# Binder mutations against a CFA20 domain-containing protein

The target is a CFA20 domain-containing protein from Mesangiospermae.

Target sequence: MFKNTFQSGFLSILYSLGTKPLQIWDKEVVDGHIKRPQDDDIQSNVLEIIGANVQSTYITCPADPSATLGIKLPFLALIVKNLKKYFTFEVQVLDDKNVRRRFRASNFQSVTRVKPYICTMPLKLDDGWNNIQLNLSDLTKRAYGTNYVETLRVQVHANCRLRRVYFSDRLYSEEELPPEFKLYLPIQKA

Starting minibinder: GLTEKELRKIVREVLKLFKLLKKNEKKAEKKYKKYLKKYGAKTKAGKMLQRMFKKVKKLAKKNGKNNYEEDGIKFFETIDDVEDE

Predicted starting complex, target first:
């Protein structure tokens, strides 16, 4: 999807205030919902993914299951609200041995477990909104001893609220982020 | 092997079987055999269905009183185990 495009700085794949936030995503919903409510803490619309069965309710990018993202930027970030419910997300990468590796972060996981094709890791969320950042190159090297090539797929499960999912060429501090990437919107004139 | 689209379909069907196993094992076995006939037992899809059903059947007996959310987590782990095989 992005393999033959110029990639530097930031690349956003989901923004809750966009015209069609799920345009490049597909979804599965079982005993739950995906809605776009206003969040009282940040006073703006967010994407809400709710499901009693965490495995079975999710969004996945790209929408076409036979397609891949081809994103080479090594940092993945999620701006996500902790709903004090089970939550997980997953990123599938290609390494330099041409192996597809999945990294899954879950708030119900207590220890990291490394298997040939999936690495599952604990996820600790603070109350409220969080900026989760993953160094995909570091994760790939540490888990498998191989080099990160590109991201193939991102999948976000219940239960969460999302503001943005994006990739970057390095870690950025809150002060360095463009206004549209910050958690709170700039003050608007009434 | 299996495409992502085929795997998603099998996982959805296995979830339906898992839910049914918690309620009525005989109905679950009947529905399982119907899915297996559709794929063919020797195809990659049929073999994946067989492996997944065997594991979720064991899970349903072991965790018969678990709440629905915990079942979802254990289902996740079960699917991961089959995919790694």
């Amino acid at each position: 999807m992005f393999k033959n495009t110029f990639q530097s700085g930031f690349l956003s794949i989901l923004y809750s205030l966009g015209t069609k936030p799920l345009q490049i995503w597909d979804k599965e919903v079982v005993d739950g919902h995906i809605k776009r409510p206003q969040d009282d803490d940040i006073q703006s619309n967010v994407l809400e993914i709710i499901g009693a069965n965490v495995q079975s309710t999710y969004i996945t990018c790209p929408a076409d299951p036979s397609a891949t993202l081809g994103i080479k930027l090594p940092f993945l970030a999620l701006i996500v609200k902790n709903l004090k419910k089970y939550f997980t997300f997953e990123v599938q990468v290609l390494d330099d041995k041409n192996v597809r590796r999945r990294f899954r972060a879950s708030n119900f996981q207590s220890v990291t477990r490394v298997k040939p094709y999936i690495c599952t890791m604990p996820l600790k969320l603070d109350d409220g909104w969080n900026n989760i950042q993953l160094n995909l190159s570091d994760l790939t090297k540490r888990a498998y001893g191989t080099n990160y090539v590109e991201t193939l797929r991102v999948q976000v499960h219940a239960n969460c609220r999302l503001r943005r999912v994006y990739f970057s060429d390095r870690l950025y501090s809150e002060e360095e982020l463009p206004p549209e990437f910050k958690l709170y919107l700039p003050i608007q004139k009434a | 092997g299996l495409t992502e689209k085929e795997l998603r379909k099998i996982v959805r069907e296995v979830l339906k079987l898992f839910k049914l196993l918690k309620k009525n094992e005989k109905k679950a076995e009947k529905k399982y055999k119907k899915y297996l006939k559709k794929y063919g037992a020797k195809t990659k899809a049929g073999k994946m269905l067989q492996r997944m059903f065997k594991k979720v059947k064991k899970l349903a007996k072991k965790n018969g009183k678990n709440n629905y959310e915990e079942d979802g987590i254990k289902f996740f782990e079960t699917i991961d185990d089959v995919e790694d095989e």

All structures and binding outcomes here come from prediction rather than measurement.

## V11N and F75H

The binder variant V11N/F75H is predicted to bind far worse than the starting design, which remains the working design. V11 in helix 1 grazes target Q55, and F75 in helix 4 rests against it. Both mutations make these side chains more polar, which may spoil that packing, but the variant has no reliable pose to inspect.

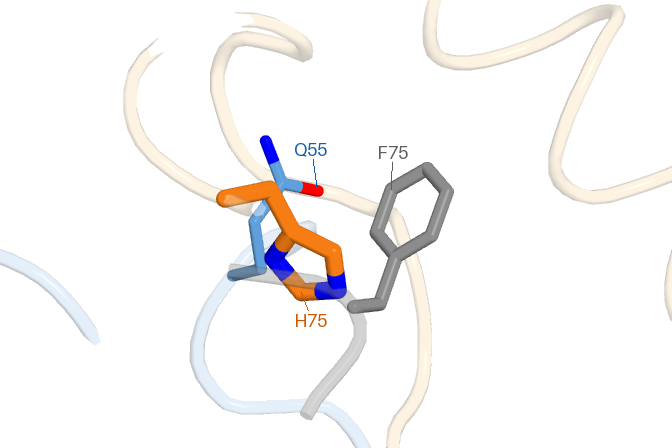
F75H near target Q55, with the variant laid onto the earlier pose (old side chain gray, new one orange, target residues blue). The close-ups each come from a single predicted structure, whose polar contacts are dashed; the text counts only contacts that most of the models share.

## K55Y and N63D

Consider K55Y in helix 3 with N63D in a loop. Together they greatly help predicted binding and give the new working design. Neither position holds a target contact before or after, so the effect is presumably indirect. Elsewhere, binder I79, D80 and D84 settle against target Q55, I118 and P116, respectively, while K19 and Y68 let go of target D31.

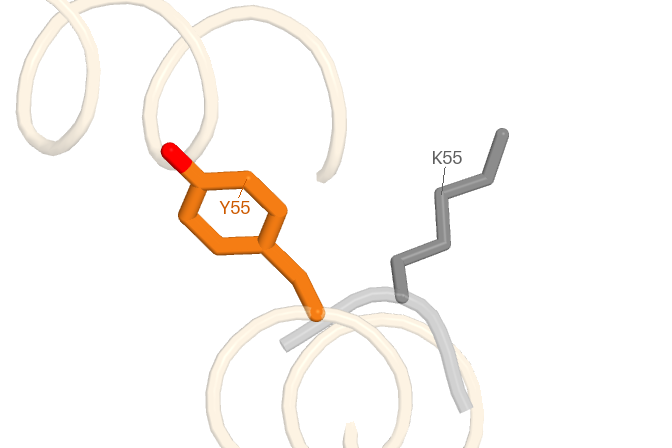
K55Y, with the old binder laid onto the new pose and no target residue near enough to draw.

## K27E, T78I and D84S

With K27E, T78I and D84S, predicted affinity increases, and all three are carried forward. Positions 27 (helix 2) and 78 (helix 4) make no lasting target contact, and S84 only brushes target K115 and P116, where the aspartate sits snugly. The contacts do not explain the gain.

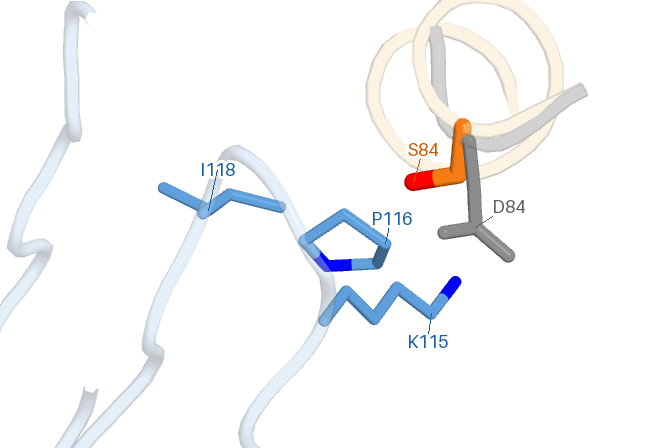
D84S beside target K115, P116 and I118.

## V11H

In the V11H variant, the modelled interaction is weakened, so valine stays. Histidine lies against target Q55 and S56 and hydrogen-bonds to both, where valine only skims them. However, binder I79 loses target Q55, and D80 loses its salt bridge to target R102. A larger, polar residue here may unsettle helix 4.

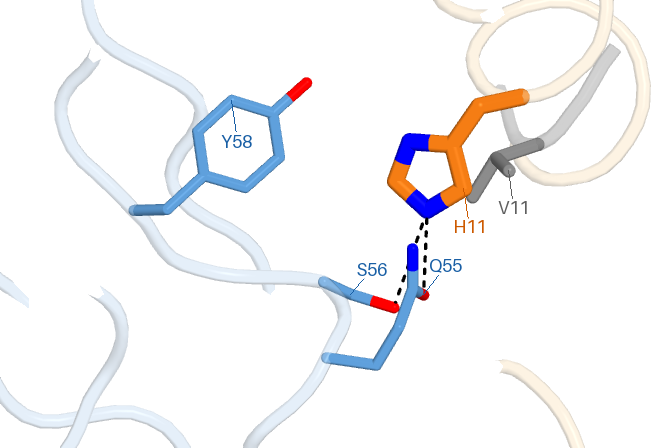
V11H with target Q55, S56 and Y58.

## R8Y, Y68M and F76E

The R8Y/Y68M/F76E variant is expected to bind far worse and is dropped. In the working design, R8 in helix 1 forms salt bridges with target D26 and E28 and a hydrogen bond with Y58. Binder Y68 leans on target A52, and F76 nestles among target V54, Q55, T88, R104, F108 and H157. No dependable pose survives; losing the arginine's charge and burying a carboxylate are both plausible causes.

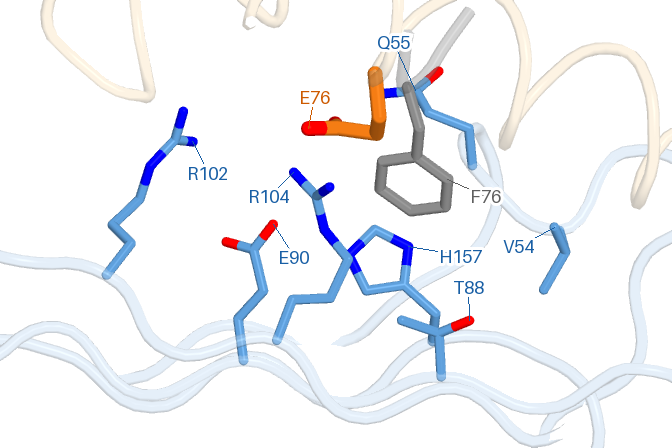
F76E laid onto the earlier pose, among target residues including V54, Q55, T88 and H157.

## R12L

Take R12L, in helix 1. It leaves predicted binding about the same and is not adopted. Leucine trades the salt bridge with target E28 for packing against that residue, and binder V11 moves closer to target Q55. The packing may offset an exposed ion pair, which is often worth little in water.

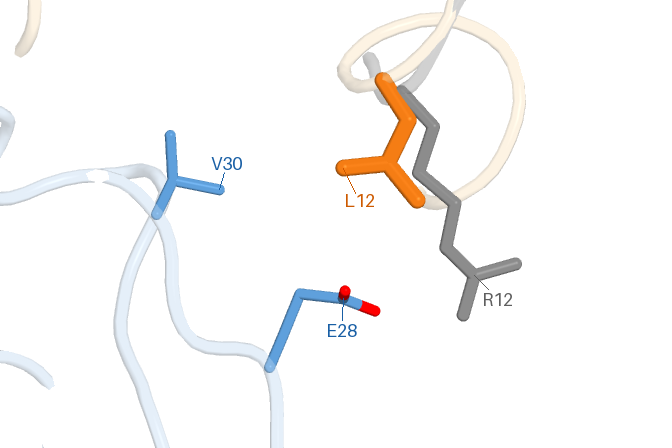
R12L near target E28 and V30.

## K5A and F76E

With K5A and F76E, computed affinity falls sharply, and neither is kept. Alanine removes the helix 1 side chain that rests on target P65, while glutamate again puts a charge in place of the phenyl ring. The pose cannot be trusted. F76E is the likelier culprit, though it is not isolated.

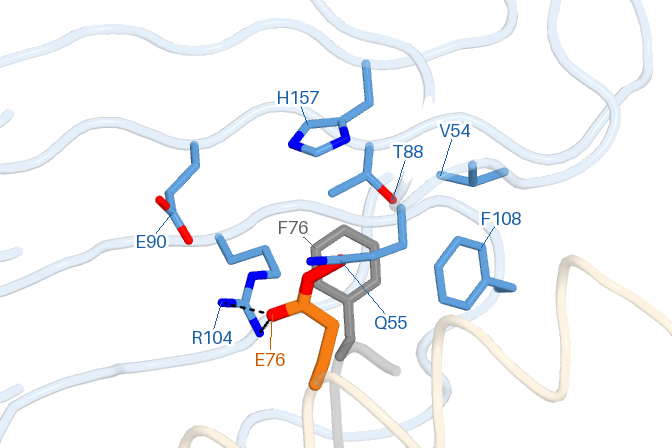
F76E among target V54, Q55, T88, R104, F108 and H157.

## E69D and F76R

In the E69D/F76R variant, the predicted interaction is greatly weakened, and the working design stands. No convincing pose emerges. Aspartate shortens the helix 4 side chain lying on target Y86, and arginine brings positive charge near target R104. The site around binder position 76 may dislike either charge.

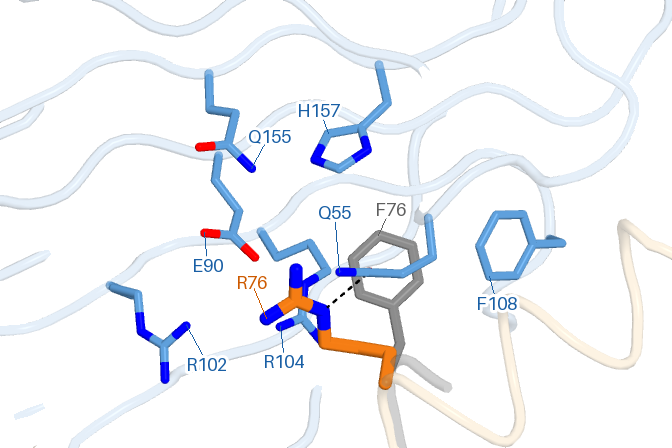
F76R near target Q55, R102, R104, F108 and H157.

## Y68F, F76H and D80N

The Y68F/F76H/D80N variant is predicted to bind far worse and is set aside, also without a credible pose. These helix 4 mutations remove a hydroxyl from the ring on target A52, make ring 76 smaller and polar, and neutralize the aspartate paired with target R102 and R104. Their costs cannot be separated.

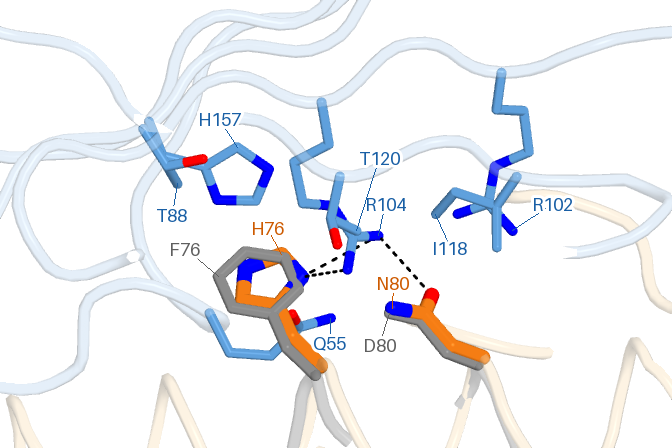
F76H and D80N with target Q55, T88, R102, R104 and I118.

## E27K, Y55K and I78T

Now consider E27K, Y55K and I78T, which restore starting residues. They hurt predicted binding and are discarded. None of these positions engages the target in either form. Binder K19 regains target D31, while D80 loses target R102. At least one of E27, Y55 and I78 therefore seems useful, perhaps by supporting the binder's fold.

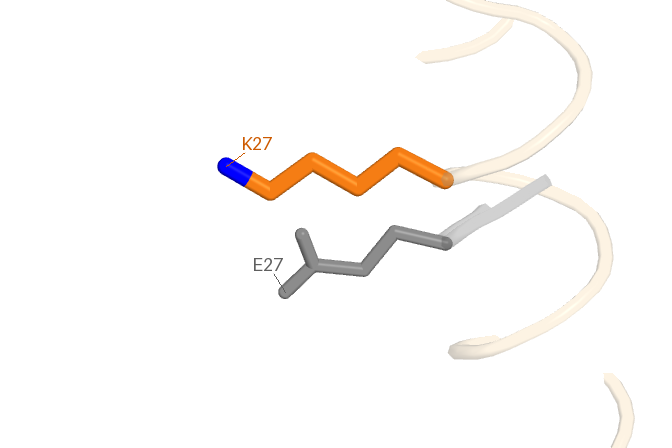
E27K, with the old binder laid onto the new pose and no target residue within drawing range.

## R8P and F76M

With R8P and F76M, expected affinity decreases, so both are left behind. Proline still touches target E28 but gives up the salt bridges and the hydrogen bond to target Y58, and it may distort helix 1. Methionine keeps the phenylalanine's partners except target H157. The pose holds, suggesting that a flexible nonpolar chain can partly replace the ring.

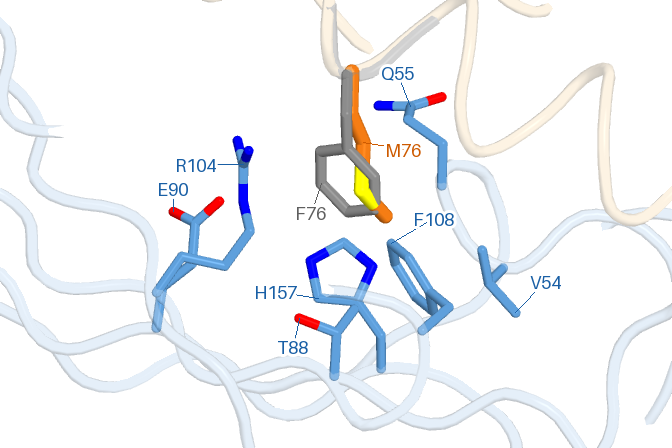
F76M among target V54, Q55, T88, R104, F108 and H157.

## F76I, D80E and E83Q

In the F76I/D80E/E83Q variant, the modelled interaction is much weaker, and the working design is unchanged. Branched isoleucine replaces the flat ring, glutamate lengthens the acid facing target R102 and R104, and glutamine neutralizes another partner of R102. Poor fit along helix 4 is plausible, but the pose is too uncertain to tell.

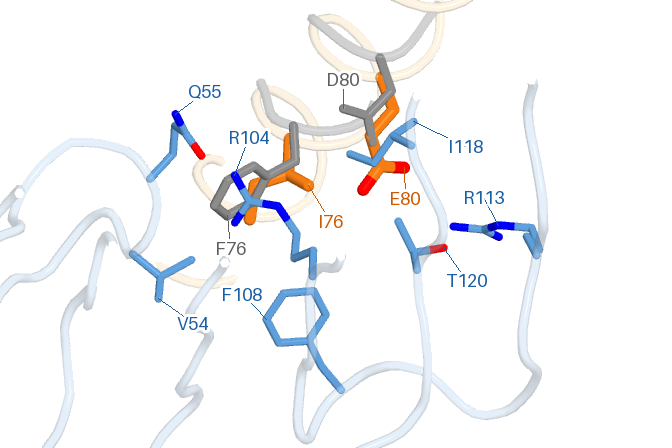
F76I and D80E near target V54, Q55, R104, F108 and I118.

## D71V

The D71V variant is predicted to bind better and becomes the working design. Both residues only graze target N53 from helix 4. The changes lie elsewhere: binder E4 hydrogen-bonds to target Y58, and R12 reaches target V30 and the backbone of V29, while the salt bridges from R8 to target E28 and from D80 to target R102 lapse. Shedding a charge at the rim may let the binder seat more favorably.

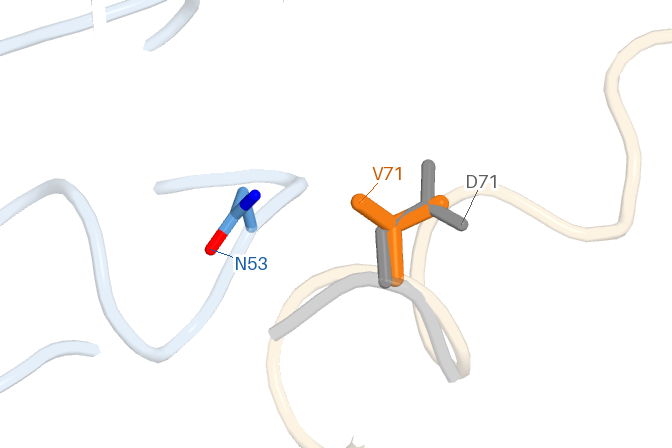
D71V beside target N53.

## G72A, F75L and E83F

Turn to G72A, F75L and E83F, all in helix 4. They hurt predicted binding and are not retained. Like glycine, A72 skims target N53, V54 and Q55. L75 still rests on Q55, but F83 abandons the salt bridge to target R102. Binder I73 loses target Y86, and F76 loses target V54 and F108, so the added methyl at 72 may lift the helix.

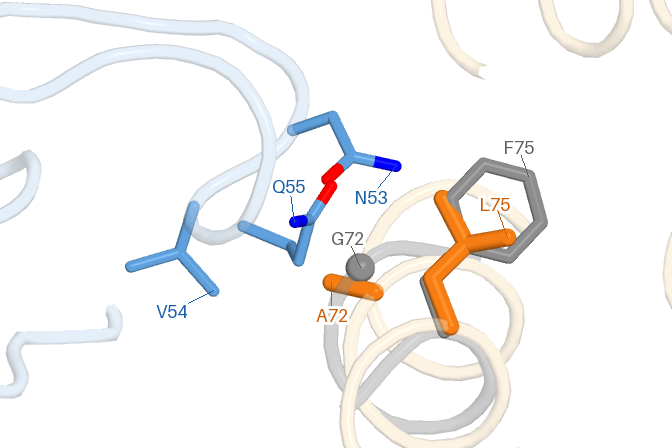
G72A and F75L against target N53, V54 and Q55.

## R8K, R12V and G72L

With R8K, R12V and G72L, predicted affinity drops steeply, and the variant is rejected. K8 keeps the hydrogen bond to target Y58 but loses D26. V12 touches target V30 without the arginine's bonds to E28 and V29. L72 presses on target Q55, Y86 and F108, and the pose shifts, parting binder L15 and K19 from target V30 and D31. Bulk at 72 may act as a wedge.

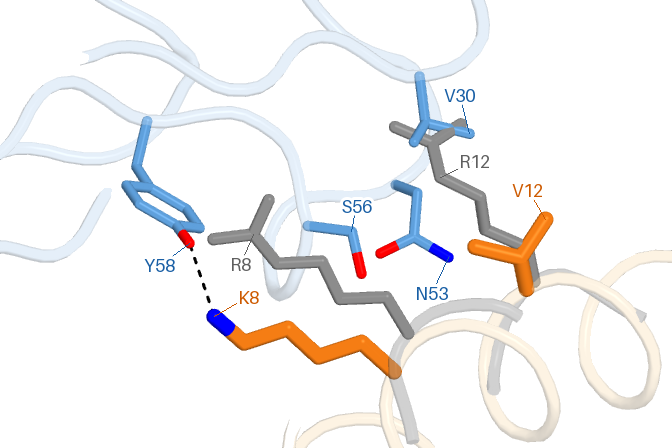
R8K and R12V near target V30, S56 and Y58, with the old binder laid onto the new pose.

## E69F and F76Y

In the E69F/F76Y variant, the computed interaction is greatly weakened, so neither mutation stays. F69 makes only glancing contact with target Y86, on which the glutamate lies. Y76 keeps most of the phenylalanine's packing and hydrogen-bonds to target H157, while helix 1 contacts rearrange. The hydroxyl may be costly to bury, or F69 may be responsible.

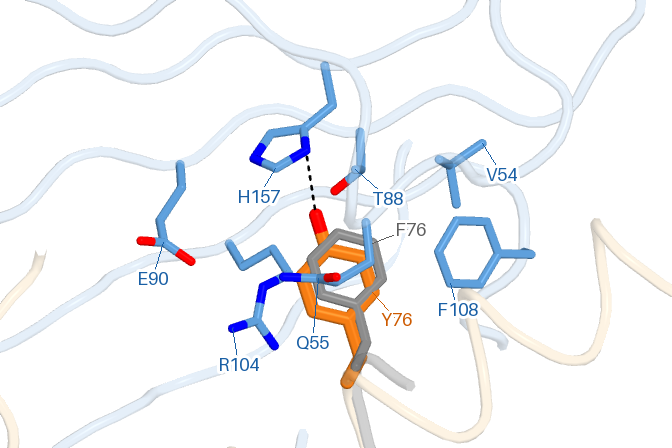
F76Y among target V54, Q55, T88, R104, F108 and H157.

## E4L, V71Y and D80Y

The E4L/V71Y/D80Y variant is expected to bind far worse and is dropped. L4 exchanges the hydrogen bond to target Y58 for packing on P65 and R153. Y71 leans on target N53. Y80 spreads over target R113, K115, I118 and T120 but forfeits the salt bridge to R104, and binder D81 loses its pairing with K115. Extra packing apparently cannot repay the lost polar bonds.

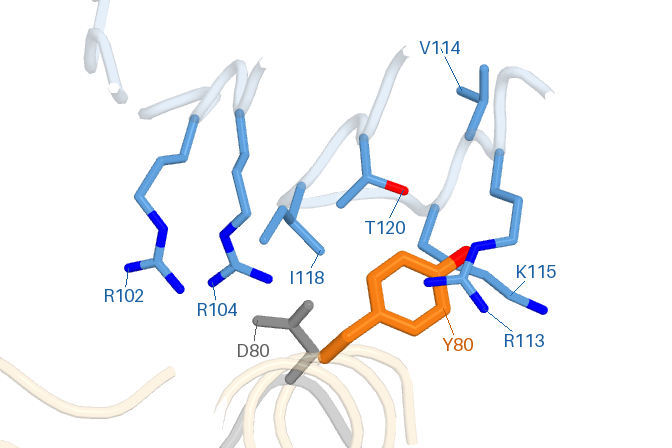
D80Y with target R104, R113, K115, I118 and T120.

## E83S

Consider E83S, near the end of helix 4. It makes little difference to predicted binding, and glutamate is retained. Serine loses the salt bridge to target R102 and finds no replacement, suggesting that this ion pair contributes little.

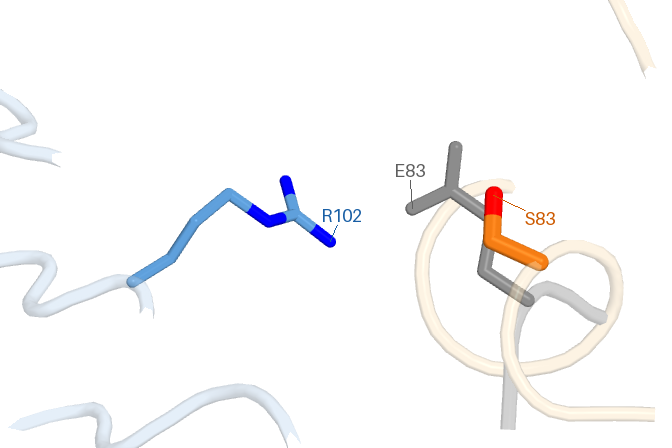
E83S near target R102.

## What the target wants

The best design carries K27E, K55Y, N63D, D71V, T78I and D84S. It is predicted to bind far better than the starting design, with a confidently modelled interface.

Final sequence: GLTEKELRKIVREVLKLFKLLKKNEKEAEKKYKKYLKKYGAKTKAGKMLQRMFKYVKKLAKKDGKNNYEEVGIKFFEIIDDVESE

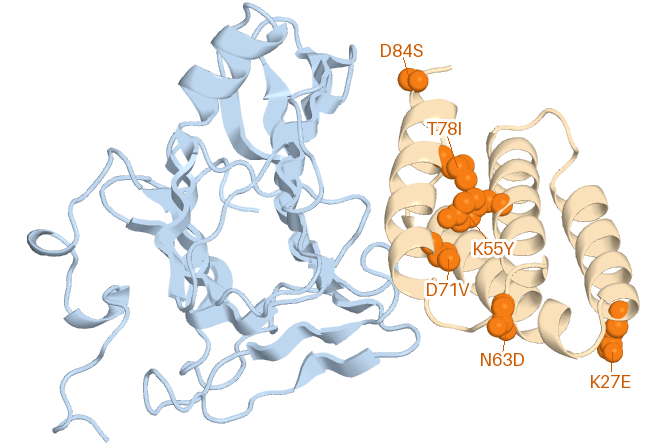
The final complex, with the target pale blue, the binder pale orange and side chains that differ from the start as orange spheres.

The predictions favor a nonpolar core on binder helix 4: F76 among target V54, Q55, T88, R104, F108 and H157, I73 on target Y86 and F108, and F75 and I79 on target Q55. Every variant replacing F76 fares worse, although each also carries other mutations. Glycine at 72 appears to let the helix lie close, and valine is preferred to aspartate at 71.

Around this core, the predictions favor complementary charges. Binder D80 and D81 meet target R104 and K115. On helix 1, R8, R12 and K19 meet target D26, E28 and D31, while E4 and R8 hydrogen-bond to target Y58. Leucine at 12 and serine at 83 are each tolerated where tried. Away from the interface, E27, Y55 and I78 are worth keeping as a set.

The predictions argue against charged or polar residues at binder position 76, added bulk at 72, polar replacements for V11, and giving up the charge of R8 or D80. Of these, only V11H is tested alone.